Interviewer: The target is a 2Fe-2S ferredoxin from Photorhabdus.

Target sequence: MQHLVTLRNTIMTISLRGHHLLCMLTYAGNGYTPGFIENYNKIIPRIRDEDILIVAGPDDVCAPLLGEDNPHCLGESVIIRDSHALEAVGTLMGRSVEIGHRLRLDSAYFRQARWAFGRGIVRGACVGCEWELLCTRIAADDYSSTLLKLSDGKS

Starting minibinder: MSKEEILEVVRYFLVERGGVDPEEYERLAARFTEKQIDFFARFYAHVSTEDDKEIFSELLLYVISNLRQ

Designer: All the structures and binding effects we discuss are computed predictions, not measurements.

Interviewer: What happens when the binder takes D52->F and I55->F?

Designer: It ranks far lower than the starting design. On binder helix 4, D52 forms a salt bridge with target R119 and a hydrogen bond with target W115, while I55 rests against that tryptophan. Phenylalanine can make neither polar interaction, which may explain the drop, but the variant has no reliable pose to inspect.

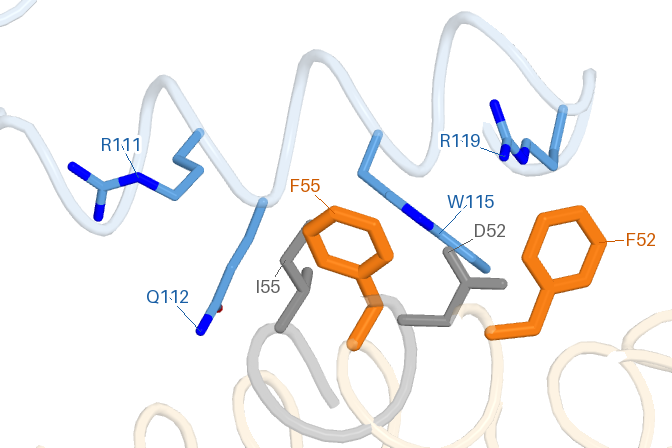
D52->F and I55->F near target W115 and R119, with old side chains gray, new ones orange and target residues blue. Each close-up shows one of several predicted models, with close polar atoms joined by dashes; a bond that most other predictions lack is treated as absent in the text.

Interviewer: What about E58->H with Y62->V, on the same helix?

Designer: The ranking is about level. H58 hydrogen-bonds to target Q112 but lacks the glutamate's salt bridge to target R111. V62 keeps the tyrosine's contact with target M93 and loses Q112. Neither original side chain seems essential.

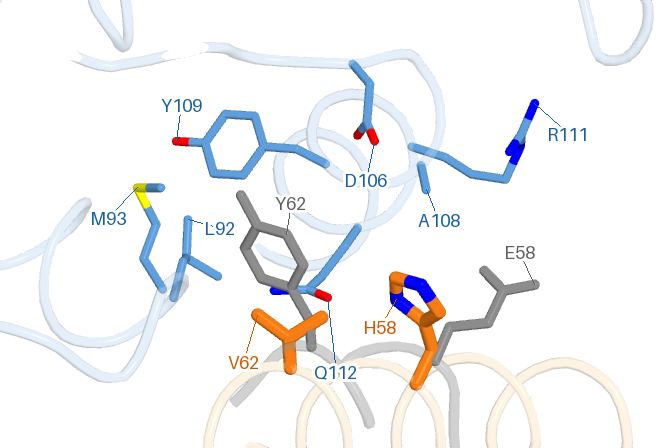
Y62->V and E58->H beside target M93, R111 and Q112.

Interviewer: And I55->V with L59->I?

Designer: That pair comes out behind. In the parent sequence, I55 lies against target W115, and L59 against target L92 and Q112. The shorter valine may cover the tryptophan less well, but the new placement is uncertain and neither mutation is isolated.

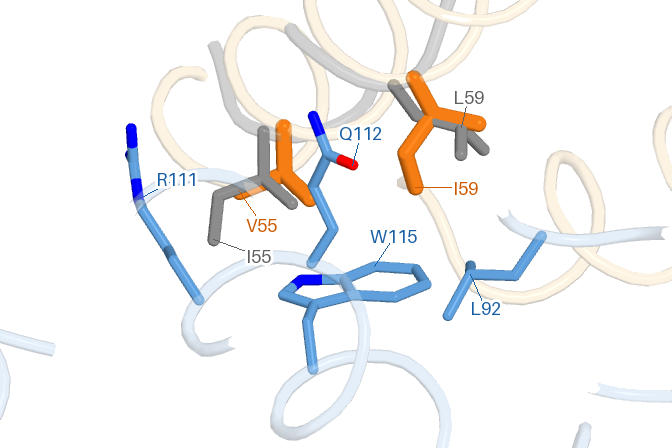
L59->I and I55->V with target L92, Q112 and W115.

Interviewer: How do I37->L, E54->D and S57->K fare?

Designer: They leave the ranking essentially unchanged. These positions on binder helices 3 and 4 make no lasting contact with the target, before or after.

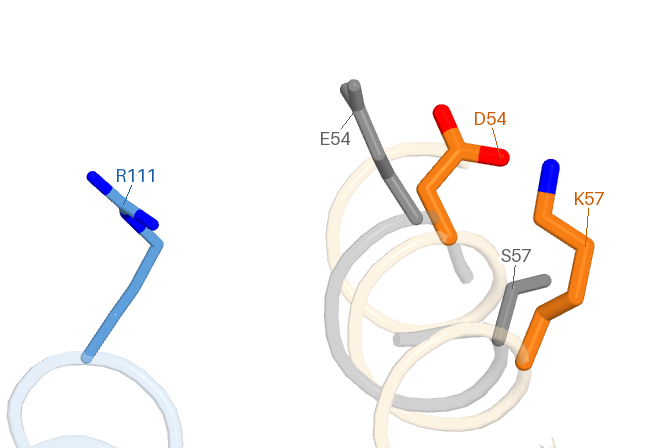
E54->D and S57->K shown with target R111.

Interviewer: What do F39->W and E58->W do?

Designer: The design falls far behind in the prediction. F39, on binder helix 3, sits against target T91 and L92, while E58 pairs with target R111. The larger rings may be hard to accommodate, though there is no trustworthy pose to confirm that.

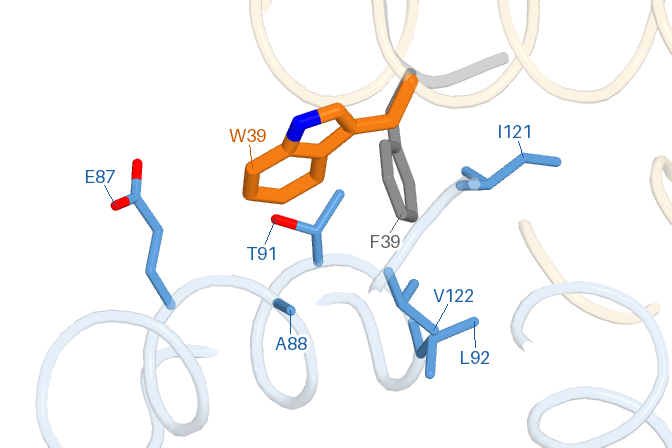
F39->W laid onto the earlier design's pose, near target T91, L92 and I121.

Interviewer: How about E58->S with L59->G?

Designer: It roughly ties with the parent sequence. S58 loses the bridge to target R111, and G59 leaves target L92 and only grazes Q112. Binder Y62 shifts from target Q112 to Y109. The contacts do not explain why these losses cost so little.

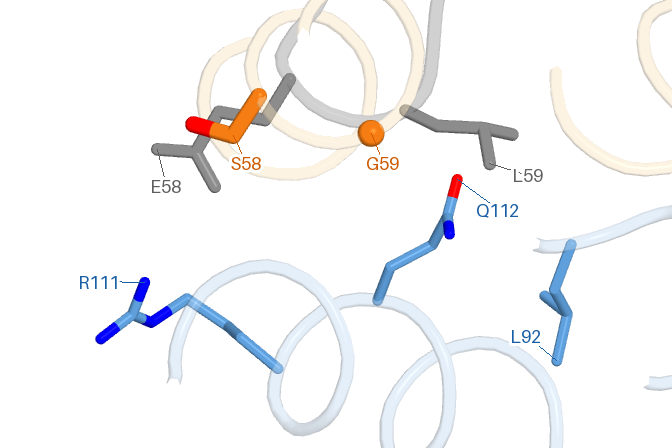
L59->G and E58->S beside target L92, R111 and Q112.

Interviewer: And F39->K with L59->F?

Designer: The ranking hardly moves. K39 keeps target T91 but loses L92, while F59 meets target L92 and Q112 as the leucine does. Gains elsewhere may compensate: binder Q36 hydrogen-bonds to the backbone of target G94, and binder Y62 reaches target Y109.

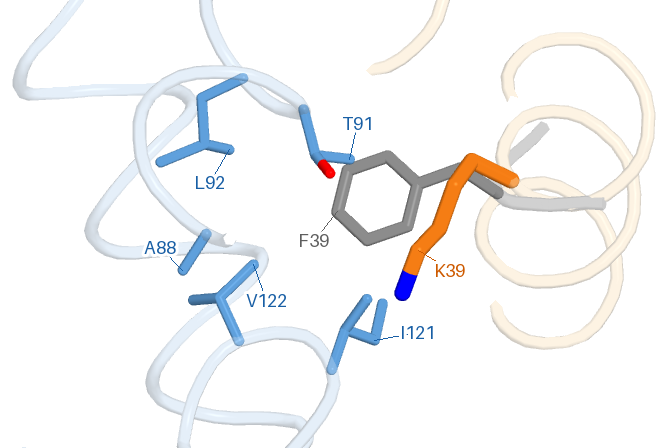
F39->K near target T91, L92 and I121.

Interviewer: What comes of F43->M with Y62->S?

Designer: This trial ranks higher and replaces the starting design as the parent sequence. On helix 3, M43 keeps the phenylalanine's contact with target W115 but not I121. S62 only brushes target M93 and Q112, which the tyrosine leans on, and binder I55 now reaches Q112. Removing bulky rings may let the helices settle better, though neither mutation can take the credit alone.

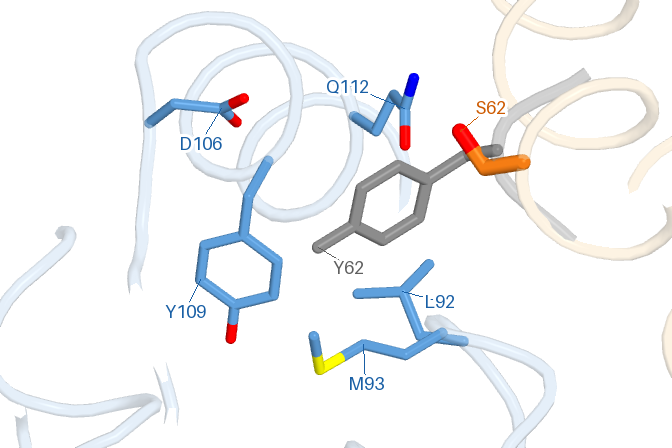
Y62->S beside target M93, Y109 and Q112.

Interviewer: What about Q36->Y, R42->W and H46->E, all on helix 3?

Designer: Together they rank far lower. In the parent sequence, Q36 skims target G94, R42 hydrogen-bonds to the backbone of target I121, and H46 nestles among target W115, R119 and I121. A charged glutamate may replace that ring poorly, but the variant cannot be placed with confidence, so the cause stays open.

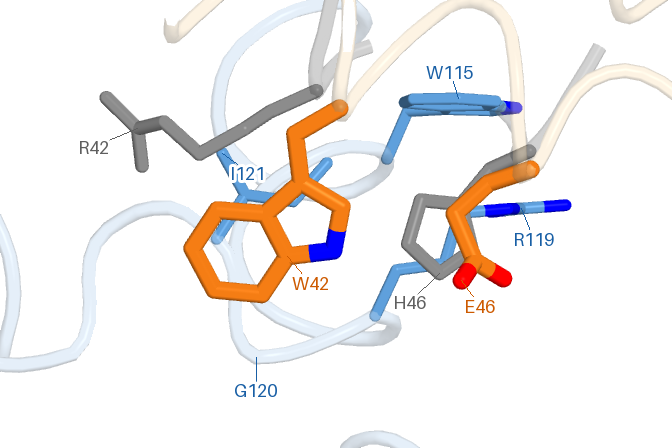
H46->E and R42->W with target W115, R119 and I121.

Interviewer: How does E34->D with L59->I do?

Designer: It comes out ahead, and both mutations are carried forward. L59 by now contacts only target Q112, whereas I59 also reaches L92 and W115, and binder M43 picks up target I121. Position 34 has no steady target contact either way, so isoleucine's branching is the likelier cause. The same mutation comes out behind alongside I55->V, so its surroundings seem to matter.

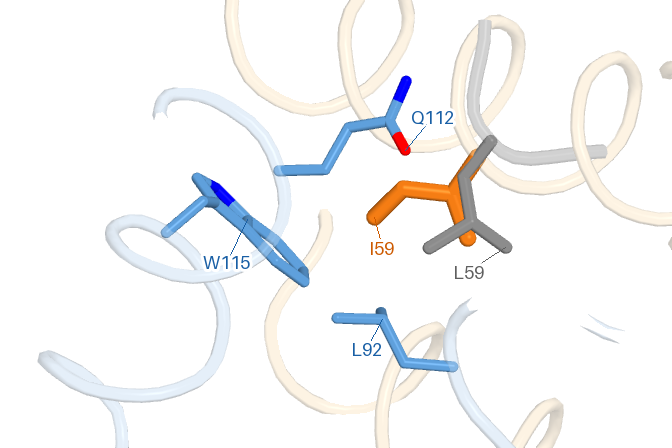
L59->I among target L92, Q112 and W115.

Interviewer: And S62->T with L67->I?

Designer: The pair ranks higher and joins the parent sequence. S62 hydrogen-bonds to target Q112 going into this trial, while T62 lightly touches target M93 and Q112. I67 grazes the target loop at G94, where leucine makes no stable contact, and binder I55 loses target R111. These small shifts offer no clear reason for the gain.

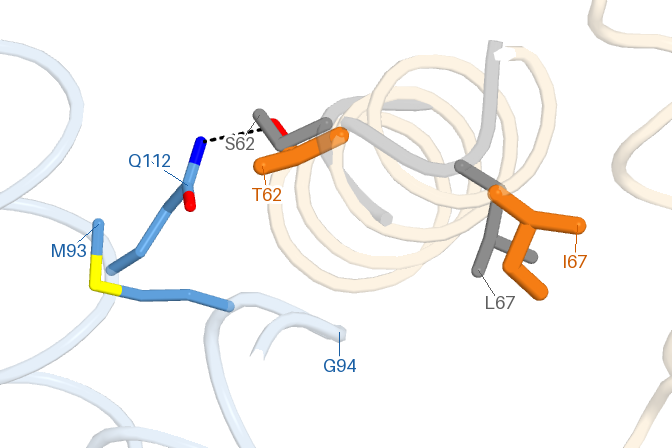
S62->T and L67->I near target M93, G94 and Q112.

Interviewer: What if M43->F, I59->L and T62->Y restore those starting residues?

Designer: That comes out far behind. F43 adds target L92 and A116 to the methionine's W115 and I121, and Y62 rests on target M93 and A108. However, L59 loses target L92 and W115, and binder N66 loses target R95. The rings may make their own contacts at the expense of the fit along helix 4.

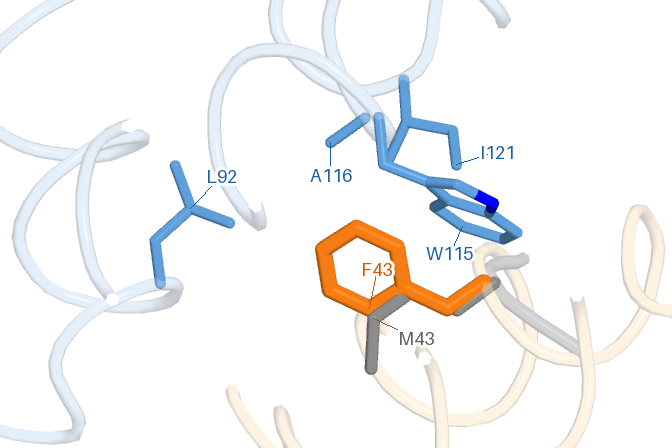
M43->F with target L92, W115, A116 and I121.

Interviewer: Where do K35->L, F39->W and E58->H land?

Designer: Far lower than the parent sequence. L35 still touches target E87 but cannot form the lysine's salt bridge, and H58 trades the bridge to target R111 for a hydrogen bond to Q112. W39 bonds to target E87 and leaves L92 and V122. Binder R42 also loses its bond to target I121, and binder H46 and D52 stop pressing against target W115. Both trials with W39 fall far behind, suggesting it is too large, though neither isolates it.

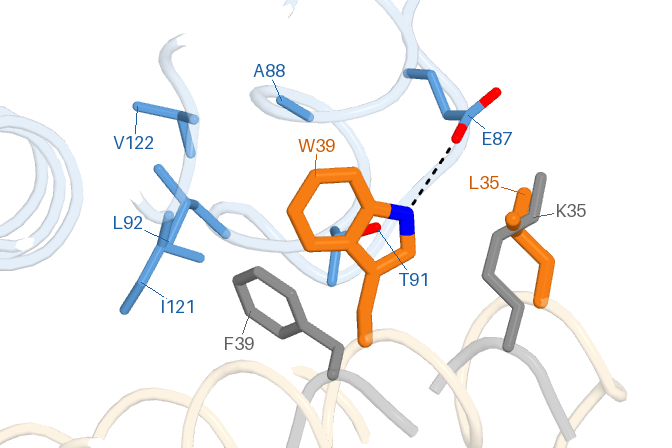
F39->W and K35->L near target E87, T91 and L92.

Interviewer: What about R42->Y with I55->Y?

Designer: The result is about even, so neither is kept. Y42 lies against target I121 instead of bonding to its backbone, and Y55 keeps target W115 while adding R111. Binder H46 gains a hydrogen bond to the backbone of target R119, perhaps offsetting the lost one.

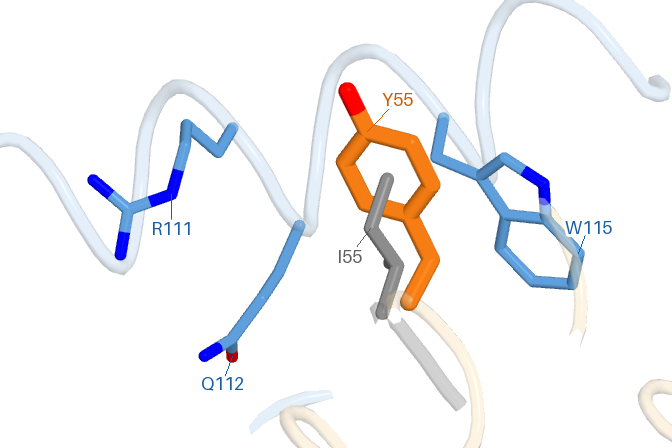
I55->Y beside target R111, Q112 and W115.

Interviewer: How do S57->T, E58->S and V63->I fare?

Designer: They come out ahead in the prediction and enter the parent sequence. S58 gives up the salt bridge to target R111 and hydrogen-bonds to Q112 through its own backbone and side chain. I63, slightly larger than valine, keeps target G94 and also reaches the hydrophobic L92. Position 57 stays off the interface. Either new contact could contribute, although S58 makes no such bonds in its earlier pairing with G59.

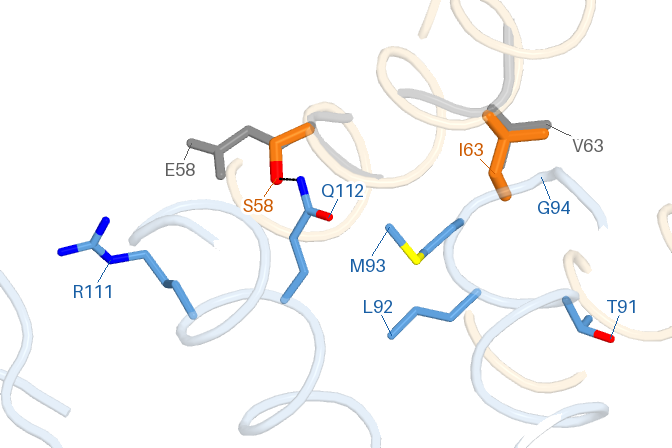
V63->I and E58->S with target L92, G94, R111 and Q112.

Interviewer: And K35->T, D52->A and I55->L?

Designer: That variant ranks far lower. It removes the charges that pair with target E87 and R119, along with the side chain that hydrogen-bonds to target W115, and reshapes binder position 55 beside that ring. Lost polar interactions are a plausible cause, but no dependable pose emerges.

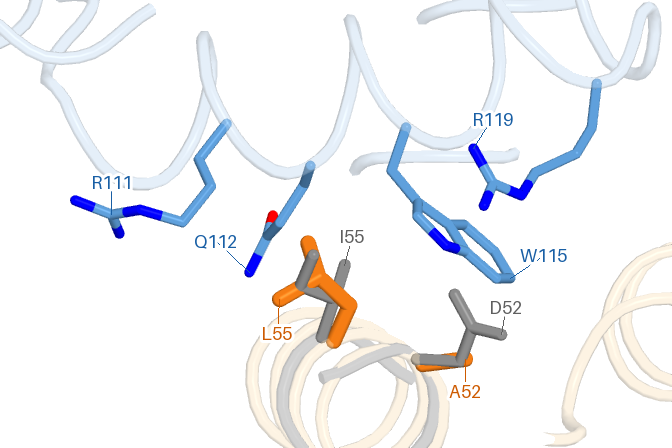
I55->L and D52->A near target W115 and R119.

Interviewer: What happens with F39->V and S58->T?

Designer: It comes out behind. V39 reaches only target T91, where phenylalanine also spans L92 and I121. T58 keeps a side-chain hydrogen bond to target Q112 but loses the one from its backbone. Either loss could matter.

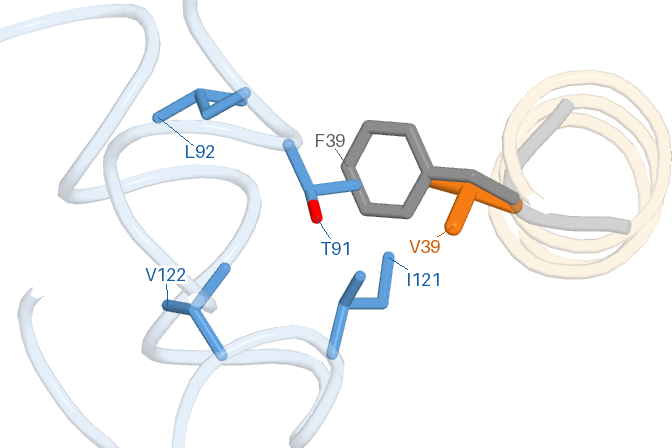
F39->V beside target T91, L92 and I121.

Interviewer: Which design is best overall?

Designer: The one carrying E34->D, F43->M, S57->T, E58->S, L59->I, Y62->T, V63->I and L67->I. It ranks far higher than the start, with a confidently predicted interface.

Final sequence: MSKEEILEVVRYFLVERGGVDPEEYERLAARFTDKQIDFFARMYAHVSTEDDKEIFTSILLTIISNIRQ

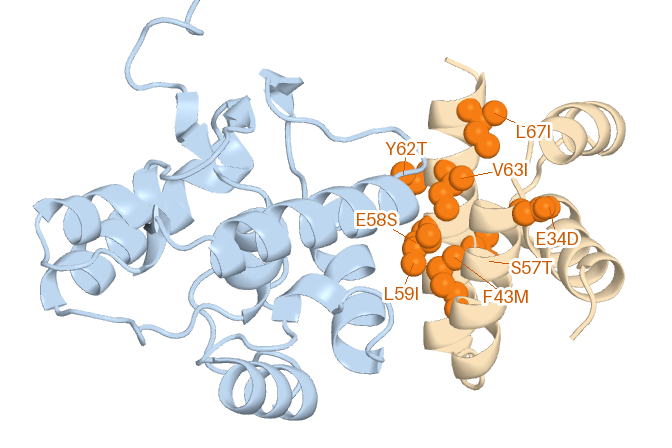
The whole final complex, with the target pale blue, the binder pale orange and side chains that differ from the start as orange spheres.

Interviewer: What does this target want from a binder?

Designer: The predictions favor moderately sized hydrophobic side chains over target L92 and W115. Binder M43 and I55 cover the tryptophan, I63 meets the leucine, and I59 spans both, while F39 lies across target T91, L92 and I121.

Around that patch, they favor keeping binder K35 opposite target E87, D52 beside target W115 and R119, and the H46 ring against that same pair. Small hydroxyl side chains at binder positions 58 and 62 suit target Q112, with both hydrogen-bonding to it in the final model. The salt bridge to target R111 appears dispensable, and binder positions 42 and 55 tolerate tyrosine together.

The predictions argue against replacing D52, putting tryptophan at 39, or restoring the rings at 43 and 62 along with L59. Since every trial combines mutations, these preferences are firmer for the combinations than for any single residue.